Mutating a Minibinder Against a GAF Domain-Containing Protein

The target, a GAF domain-containing protein from Alphaproteobacteria: MIYDQLHAACAALGTRLFTVTVQDLTLDVARRAYTSHPMEYPVSGTKPLTRDGWYDHCITGQQTFVANTTPEFAKYFFDHALISSLGLGSCINIPLVENGAVLGTVNLLAEEHHFTPEKLAAYEALVAQHHTALAAEMAKG

The starting 76-residue binder: LKEIIKRFKEALKEAEKAKERVKKRYGSDKEYDISFKPIRGPKGILFLRPYIVNAETGEDIEEVNAYLEITPEELQ

Predicted complex (target, then binder):
Amino acid sequence: MIYDQLHAACAALGTRLFTVTVQDLTLDVARRAYTSHPMEYPVSGTKPLTRDGWYDHCITGQQTFVANTTPEFAKYFFDHALISSLGLGSCINIPLVENGAVLGTVNLLAEEHHFTPEKLAAYEALVAQHHTALAAEMAKG
Amino acid sequence: LKEIIKRFKEALKEAEKAKERVKKRYGSDKEYDISFKPIRGPKGILFLRPYIVNAETGEDIEEVNAYLEITPEELQ
């Protein structure tokens, strides 16, 4: 299972919470397709997408969103209190782009300041290395 | 206690908005319900997250963008 492989590789680099979300552009929702923390972040139902600065950067702009402190992600992440309660203080969302559109995002959370430029390059390389398998799996819905 | 009830009413208000969106998206001929699901945090913080569910099957349809957060002090 590609999500399990990517999760293990990201965990080896220090990722503490790993999820994958898949976009449904018809309904403008996101669905969590994989989670390392099923109690806190279950694979259940959809979330509506908010057209905010995160969306403009990650979905429209197709660029990795990076927040290395809680104040940075609290602007967009309604669940920031839950994130902090787990001892997490940084987040990235790496968009997987296929045919000019974002199919989904790979979401990594870790301790404050974890996502240095070196770590970002390593995580983006992992996602790129698995692009075809990720795209195929995300397309299943 | 009054503050918790206020936060619960706020979370419920957001959940009711989400239920209306779900009805618009999937049809109002189905019965939908609001289910608050608990998440126990590591520091003793209790989070209650509302979900819109299919009332007949219990299947989760939408995760609502709202939390009821209760601290250990507030639970005492």

The site on the target includes a helical patch (Ala81, Leu82, Ser85, Leu86), strand residues (Val29, Arg32, Thr46, Lys47, Pro48) and loop residues (Leu27, Glu40, Pro42, Ser44, Phe78, Asp79). All structures and effects here come from computational prediction, and real binding may differ. Each variant is made from, and compared with, the best binder so far, called the template.

1. Binder Ile61, in the third strand, hydrogen-bonds through its backbone to target Thr46. Could you tell me whether I61M tends to improve or spoil predicted binding? It seems to do neither. Methionine keeps those bonds, which need no particular side chain. Binder Arg49 loses its hydrogen bond to the backbone of target Glu40 and nears target Lys47, at no evident cost.

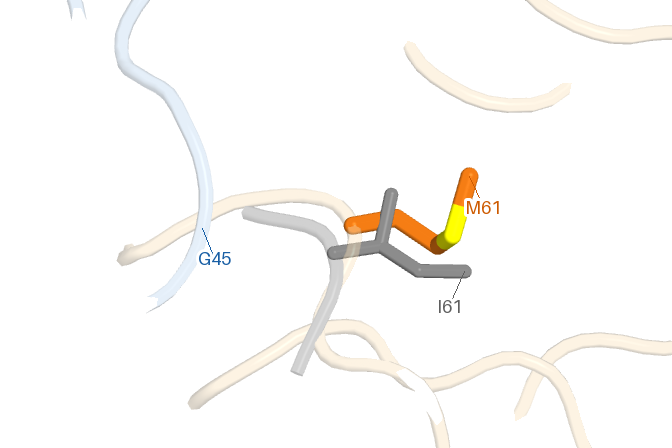
I61M near target Gly45, with the old side chain gray, the new one orange and the target's residues blue. In every panel, a dashed line is a polar contact in that particular model; only those that persist from model to model count as bonds in the text.

2. Should I expect I61V, at the same backbone-bonded position, to boost binding? No, expect no change. The smaller valine also pairs with target Thr46, suggesting that the backbone does the work here. Binder Arg49 again lets go of target Glu40.

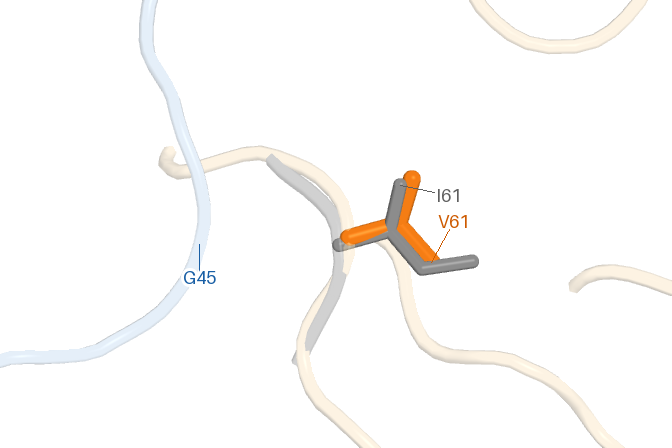
I61V near target Gly45.

3. Binder Asp60, in a loop, rests against target Ser44 and hydrogen-bonds to it. How would you rate D60E for predicted binding? Neutral, most likely. Glutamate keeps both interactions, so the loop seems able to accommodate the same acidic group on a longer arm.

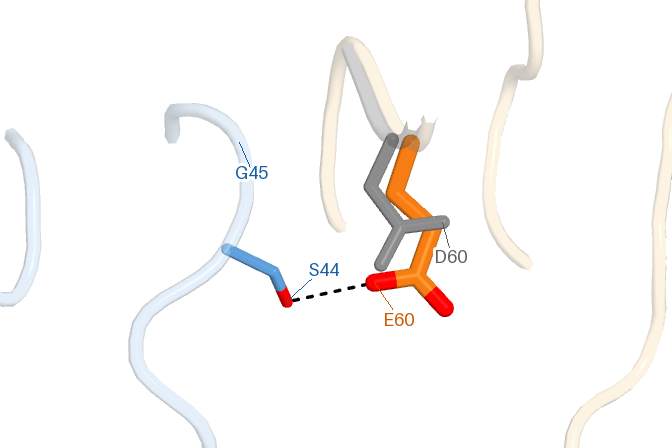
D60E with target Ser44 and Gly45.

4. Binder Val64, a loop residue, only grazes target Phe78. Is the V64I variant predicted to bind more strongly? No, it appears comparable. Isoleucine makes no lasting contact with the target, and there was probably little to lose.

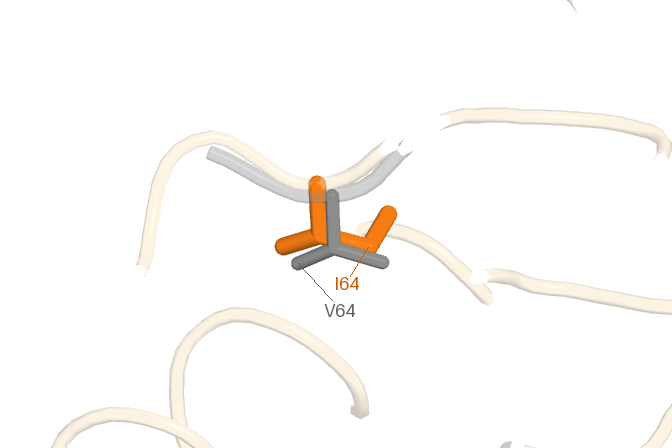
V64I, with no target residue close enough to draw.

5. Binder Arg25, in the first helix, lies against target Leu27 and Val29. Does R25I tend to improve or spoil predicted binding? Apparently neither. Isoleucine touches only Leu27, while binder Arg21 settles against target Pro48. The positive charge at position 25 seems dispensable beside these nonpolar neighbours.

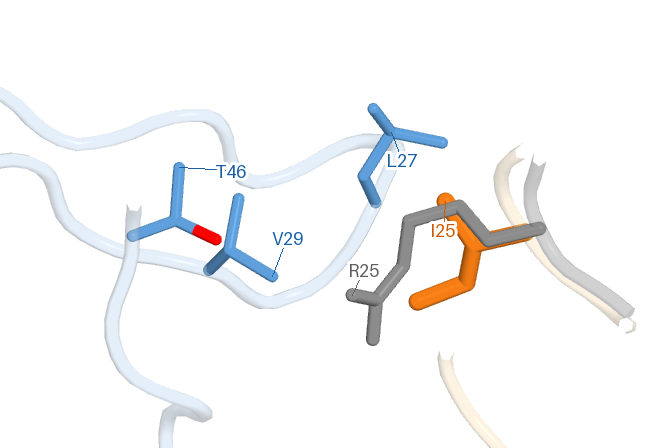
R25I with target Leu27, Val29 and Thr46.

6. Binder Tyr67, in a loop, sits against target Phe78, Asp79 and Leu82. Should I expect Y67L to boost binding? Yes, a large boost is predicted, and this variant becomes the template. Leucine touches Asp79 and Leu82, while binder Pro42 leaves target Leu86. With no contacts added, the likely explanation is fit: a compact aliphatic side chain may nestle here more easily than an aromatic ring.

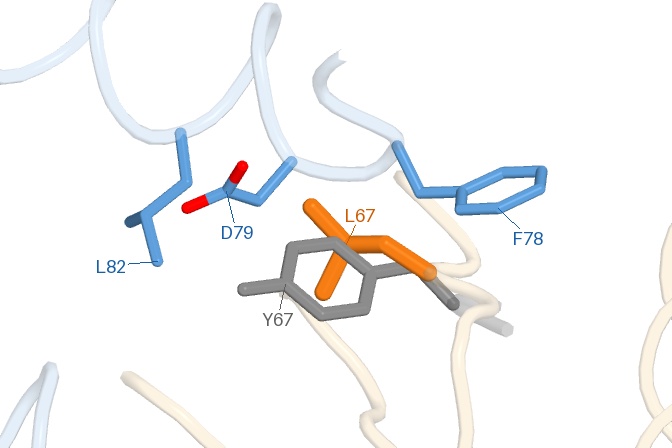
Y67L with target Phe78, Asp79 and Leu82.

7. Binder Gly41, in the first strand, has no steady contact with the target. How would you rate G41I for predicted binding? Beneficial, most likely, and it joins Y67L in the template. Isoleucine meets target Ser85 as binder Pro42 withdraws from it, and binder Leu67 now reaches target Phe78. A beta-branched side chain plausibly steadies the strand while covering the target's helix.

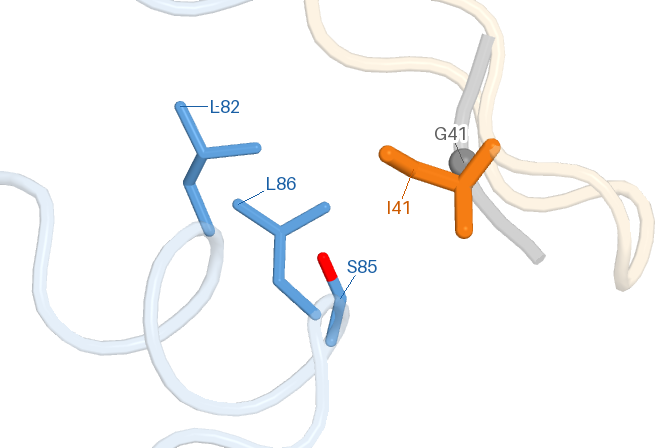
G41I with target Leu82, Ser85 and Leu86.

8. Binder Phe47, in the second strand, lies on target Ala81, Leu82 and Ser85. Is the F47W variant predicted to bind more strongly? No, it appears to bind far more weakly. Tryptophan touches the same residues, but binder Ile41 loses target Ser85. The larger ring may crowd the patch and displace its neighbour.

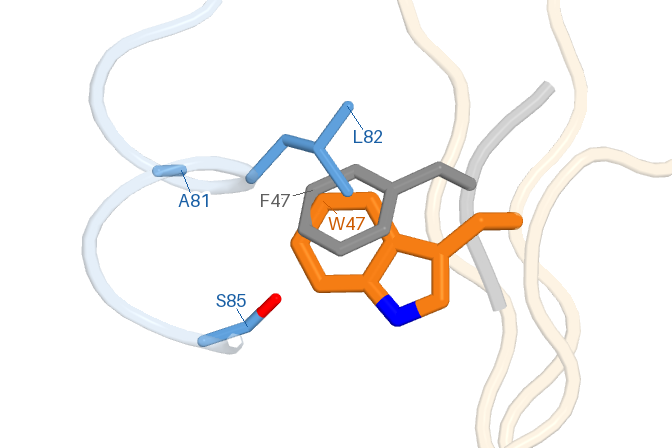
F47W with target Ala81, Leu82 and Ser85.

9. In the binder, helix residue Tyr26 touches target Leu27, Phe47 covers target Ala81, Leu82 and Ser85, and Leu67 meets target Phe78 and Asp79. Do Y26R, F47M and L67F together tend to improve or spoil predicted binding? They tend to spoil it. Arg26 loses contact, Met47 keeps the same partners, and Phe67 trades Phe78 for target Leu82. Binder Arg40 gains a salt bridge to target Glu40, but binder Ile41 leaves Ser85. Restoring a ring at 67 may hurt, though no single mutation can be blamed.

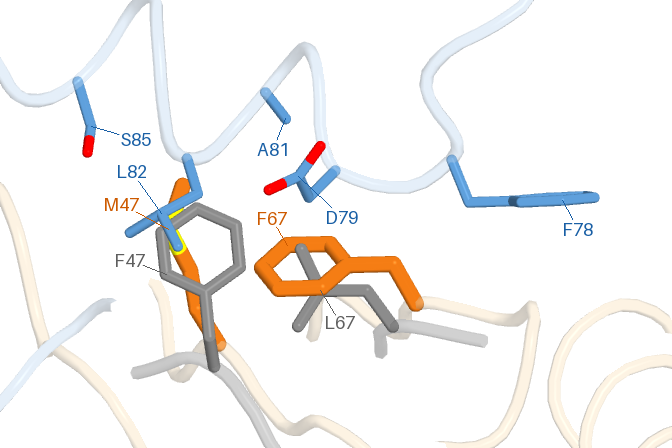
F47M and L67F with target Phe78, Asp79, Ala81, Leu82 and Ser85.

10. Binder Tyr51, in the second strand, just brushes target Pro42 and Ser44. Should I expect Y51W to boost binding? No, expect no change, so the template keeps tyrosine. Tryptophan lies more fully against both residues, yet the added contact brings no evident gain.

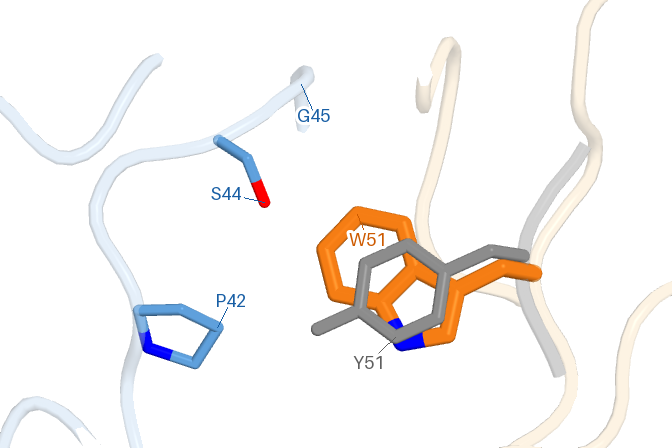
Y51W with target Pro42, Ser44 and Gly45.

11. Binder Ser35, in the first strand, makes no lasting target contact. How would you rate S35K for predicted binding? Probably neutral. Lysine finds no partner on the target either, so its charge presumably stays clear of the interface.

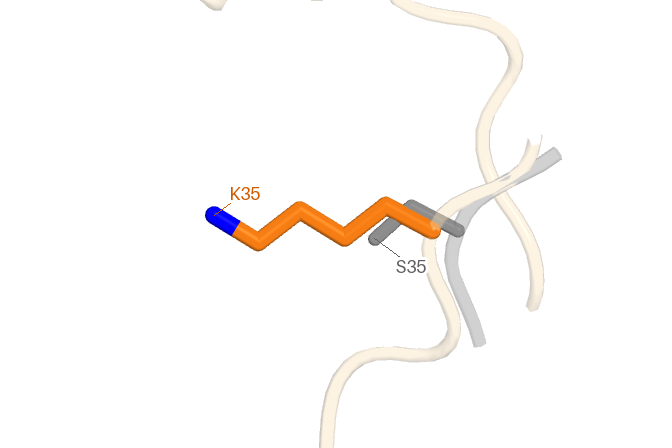
S35K, with no target residue close enough to draw.

12. Binder Val64 still only skims target Phe78. Is the V64F variant predicted to bind more strongly? No, it appears weaker. Phenylalanine makes no better contact, and neighbouring binder Glu63 now touches Phe78 and loses its salt bridge to target Arg32. Since isoleucine was tolerated, the bulky ring may be disturbing the adjoining strand.

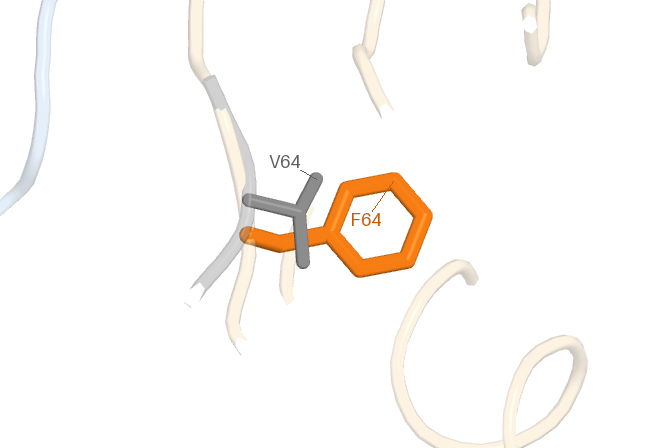
V64F, with no target residue close enough to draw.

13. Binder Glu62, in the third strand, rests on target Pro48. Can you say whether E62L tends to improve or spoil predicted binding? It tends to spoil it. Leucine touches target Thr46 and Lys47 as well as Pro48, and binder Arg25 gains a hydrogen bond to the backbone of target Leu27. These gains do not explain the decline; perhaps an acidic side chain better suits this polar, positively charged stretch.

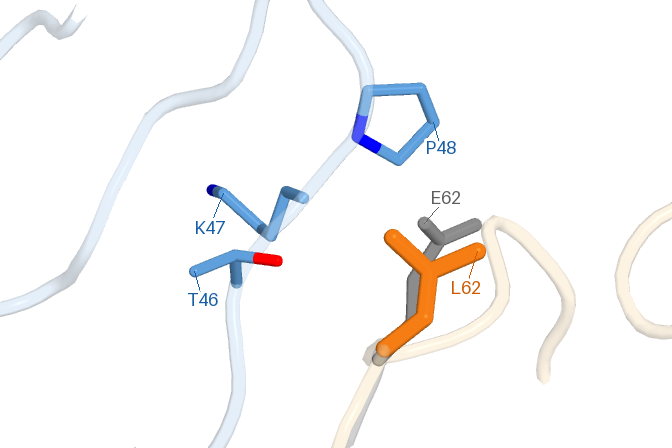
E62L with target Thr46, Lys47 and Pro48.

14. Binder Arg49, in the second strand, hydrogen-bonds to the backbone of target Glu40 and sits near the like charge of target Arg32. Should I expect R49N to boost binding? No, expect a decline. Asparagine has no steady target contact, and binder Glu63 loses both its salt bridge to Arg32 and its contact with target Lys47. The Glu40 bond vanished harmlessly in earlier variants, so arginine's length or charge may matter more.

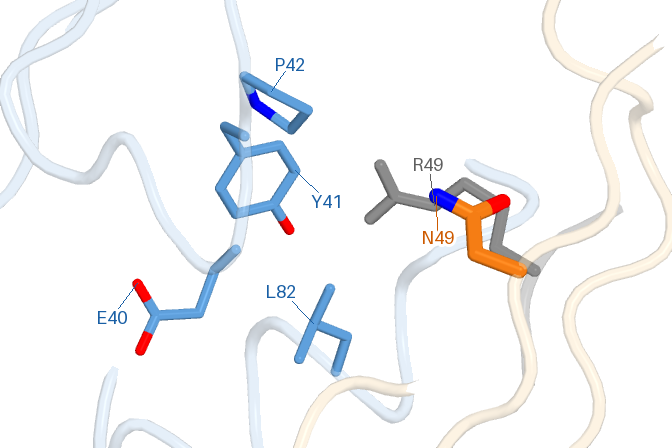
R49N with target Glu40, Tyr41, Pro42 and Leu82.

15. Binder Asn65, in a loop, touches target Pro48 and Phe78. How would you rate N65W for predicted binding? Very harmful, most likely. Tryptophan keeps both partners, and binder Arg25 gains a hydrogen bond to the backbone of target Leu27. The contacts show no clear cause, but the double ring may be too large for the space.

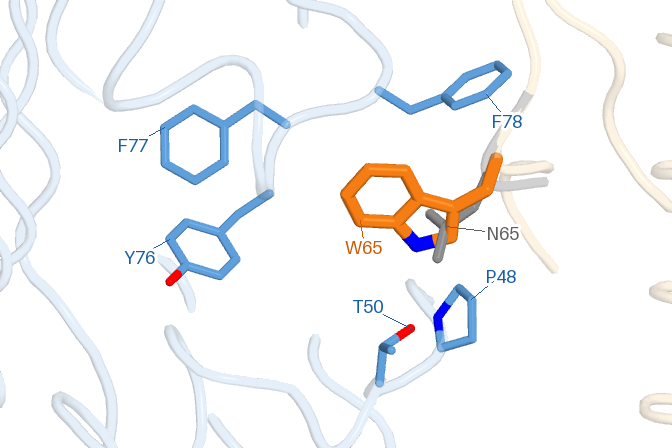
N65W with target Pro48, Thr50, Tyr76, Phe77 and Phe78.

16. In the binder, loop residue Ser28 has no steady target contact, Arg49 bonds to target Glu40 near target Arg32, and Ile61 pairs with target Thr46. Is the variant combining S28E, R49N and I61V predicted to bind more strongly? No, it appears weaker. Glu28 and Asn49 make no lasting contact, while Val61 keeps the backbone pairing. R49N is the likeliest cause, since it was unfavorable alone and I61V was neutral, but S28E is untested by itself.

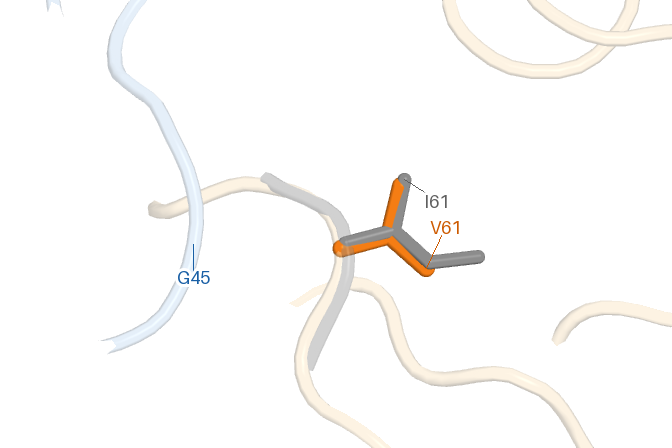
I61V, from the combined variant, near target Gly45.

17. Binder Glu69, in the fourth strand, lightly brushes target Ala81. Does E69I tend to improve or spoil predicted binding? It tends to spoil it. Isoleucine makes equally faint contact, and binder Ile41 loses target Ser85. The harm may be indirect, through a shift in how the binder's sheet meets the target's helix.

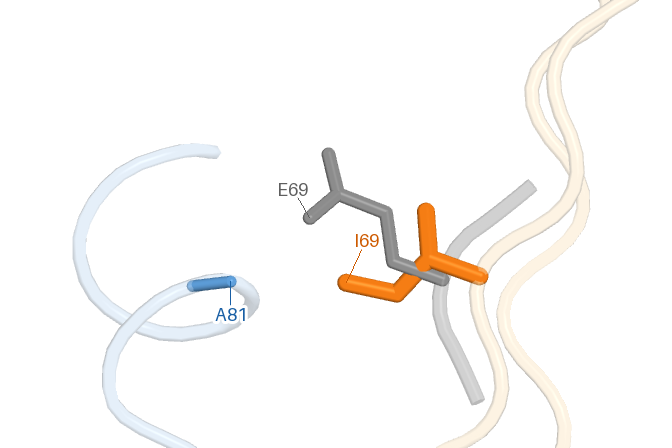
E69I with target Ala81.

18. Binder Asn65 remains against target Pro48 and Phe78. Should I expect N65H to boost binding? No, expect little difference. Histidine keeps Phe78 and gives up Pro48. Set beside tryptophan, this suggests that the position accepts a modest polar side chain but not a very bulky one.

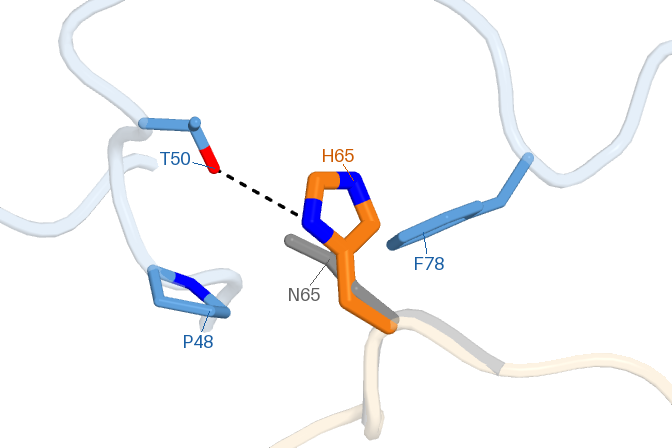
N65H with target Pro48, Thr50 and Phe78.

19. Binder Ala11 and Val22, in the first helix, have no steady target contact, and binder Tyr51 grazes target Pro42 and Ser44. How would you rate A11V, V22A and Y51W together for predicted binding? Beneficial, most likely, and all three enter the template. Trp51 lies against Pro42 and Ser44, while Val11 and Ala22 stay off the target. Binder Arg25 hydrogen-bonds to the backbone of target Leu27, binder Tyr26 bonds to target Thr46, and binder Arg49 trades its bond to target Glu40 for contact with target Phe78. Y51W alone was neutral, so the helix mutations may help reseat the binder, but the credit cannot be divided.

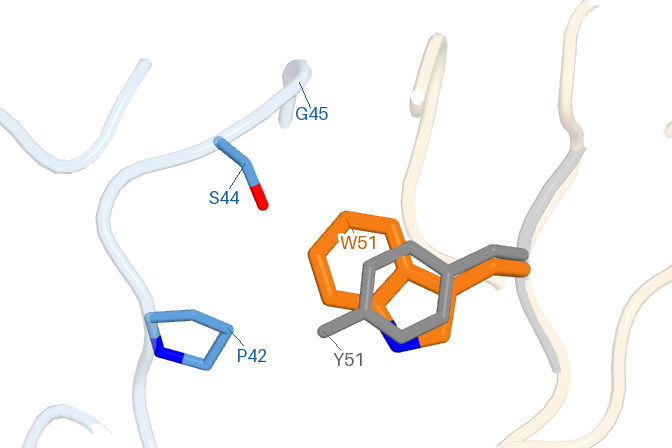
Y51W, from the combined variant, with target Pro42, Ser44 and Gly45.

This last variant is the best overall. It carries A11V, V22A, G41I, Y51W and Y67L, and is predicted to bind far better than the starting design, with a confidently modelled interface.

Its sequence: LKEIIKRFKEVLKEAEKAKERAKKRYGSDKEYDISFKPIRIPKGILFLRPWIVNAETGEDIEEVNALLEITPEELQ

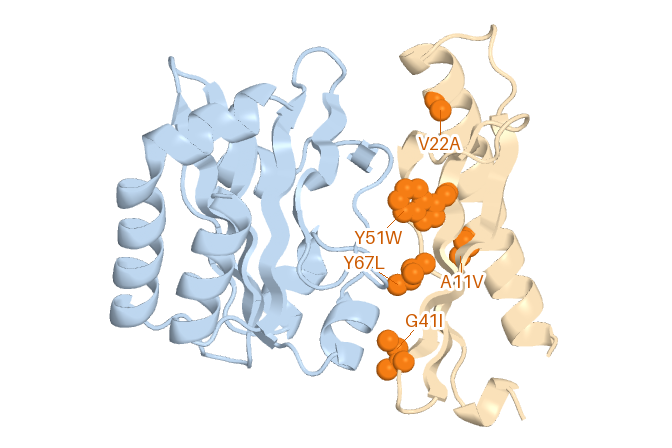
The final complex, with the target pale blue, the binder pale orange and side chains that differ from the start as orange spheres.

For this target, the predictions favor closely fitted, nonpolar cover around its Phe78, Asp79, Ala81, Leu82 and Ser85. On the binder, that means leucine rather than tyrosine at 67, isoleucine rather than glycine at 41, and phenylalanine at 47, with Ile39 alongside.

They also favor keeping the binder's third strand paired with target Thr46. Position 61 accepts isoleucine, valine or methionine, while glutamate is preferred to leucine at 62, and Glu63 supplies the salt bridge to target Arg32. Either acidic residue at binder position 60 suits target Ser44, and tyrosine or tryptophan fits at 51. Binder Arg49 and Glu69 are worth keeping, as is asparagine or histidine at 65. In the final model, binder Arg25 and Tyr26 add hydrogen bonds from the helix, although position 25 also tolerates isoleucine.

The predictions chiefly warn against excess bulk: tryptophan at binder position 47 or 65, and phenylalanine at 64. They also disfavor shortening binder Arg49 to asparagine or replacing Glu62 or Glu69 with a hydrophobic residue, and they show that extra contacts alone need not improve a design.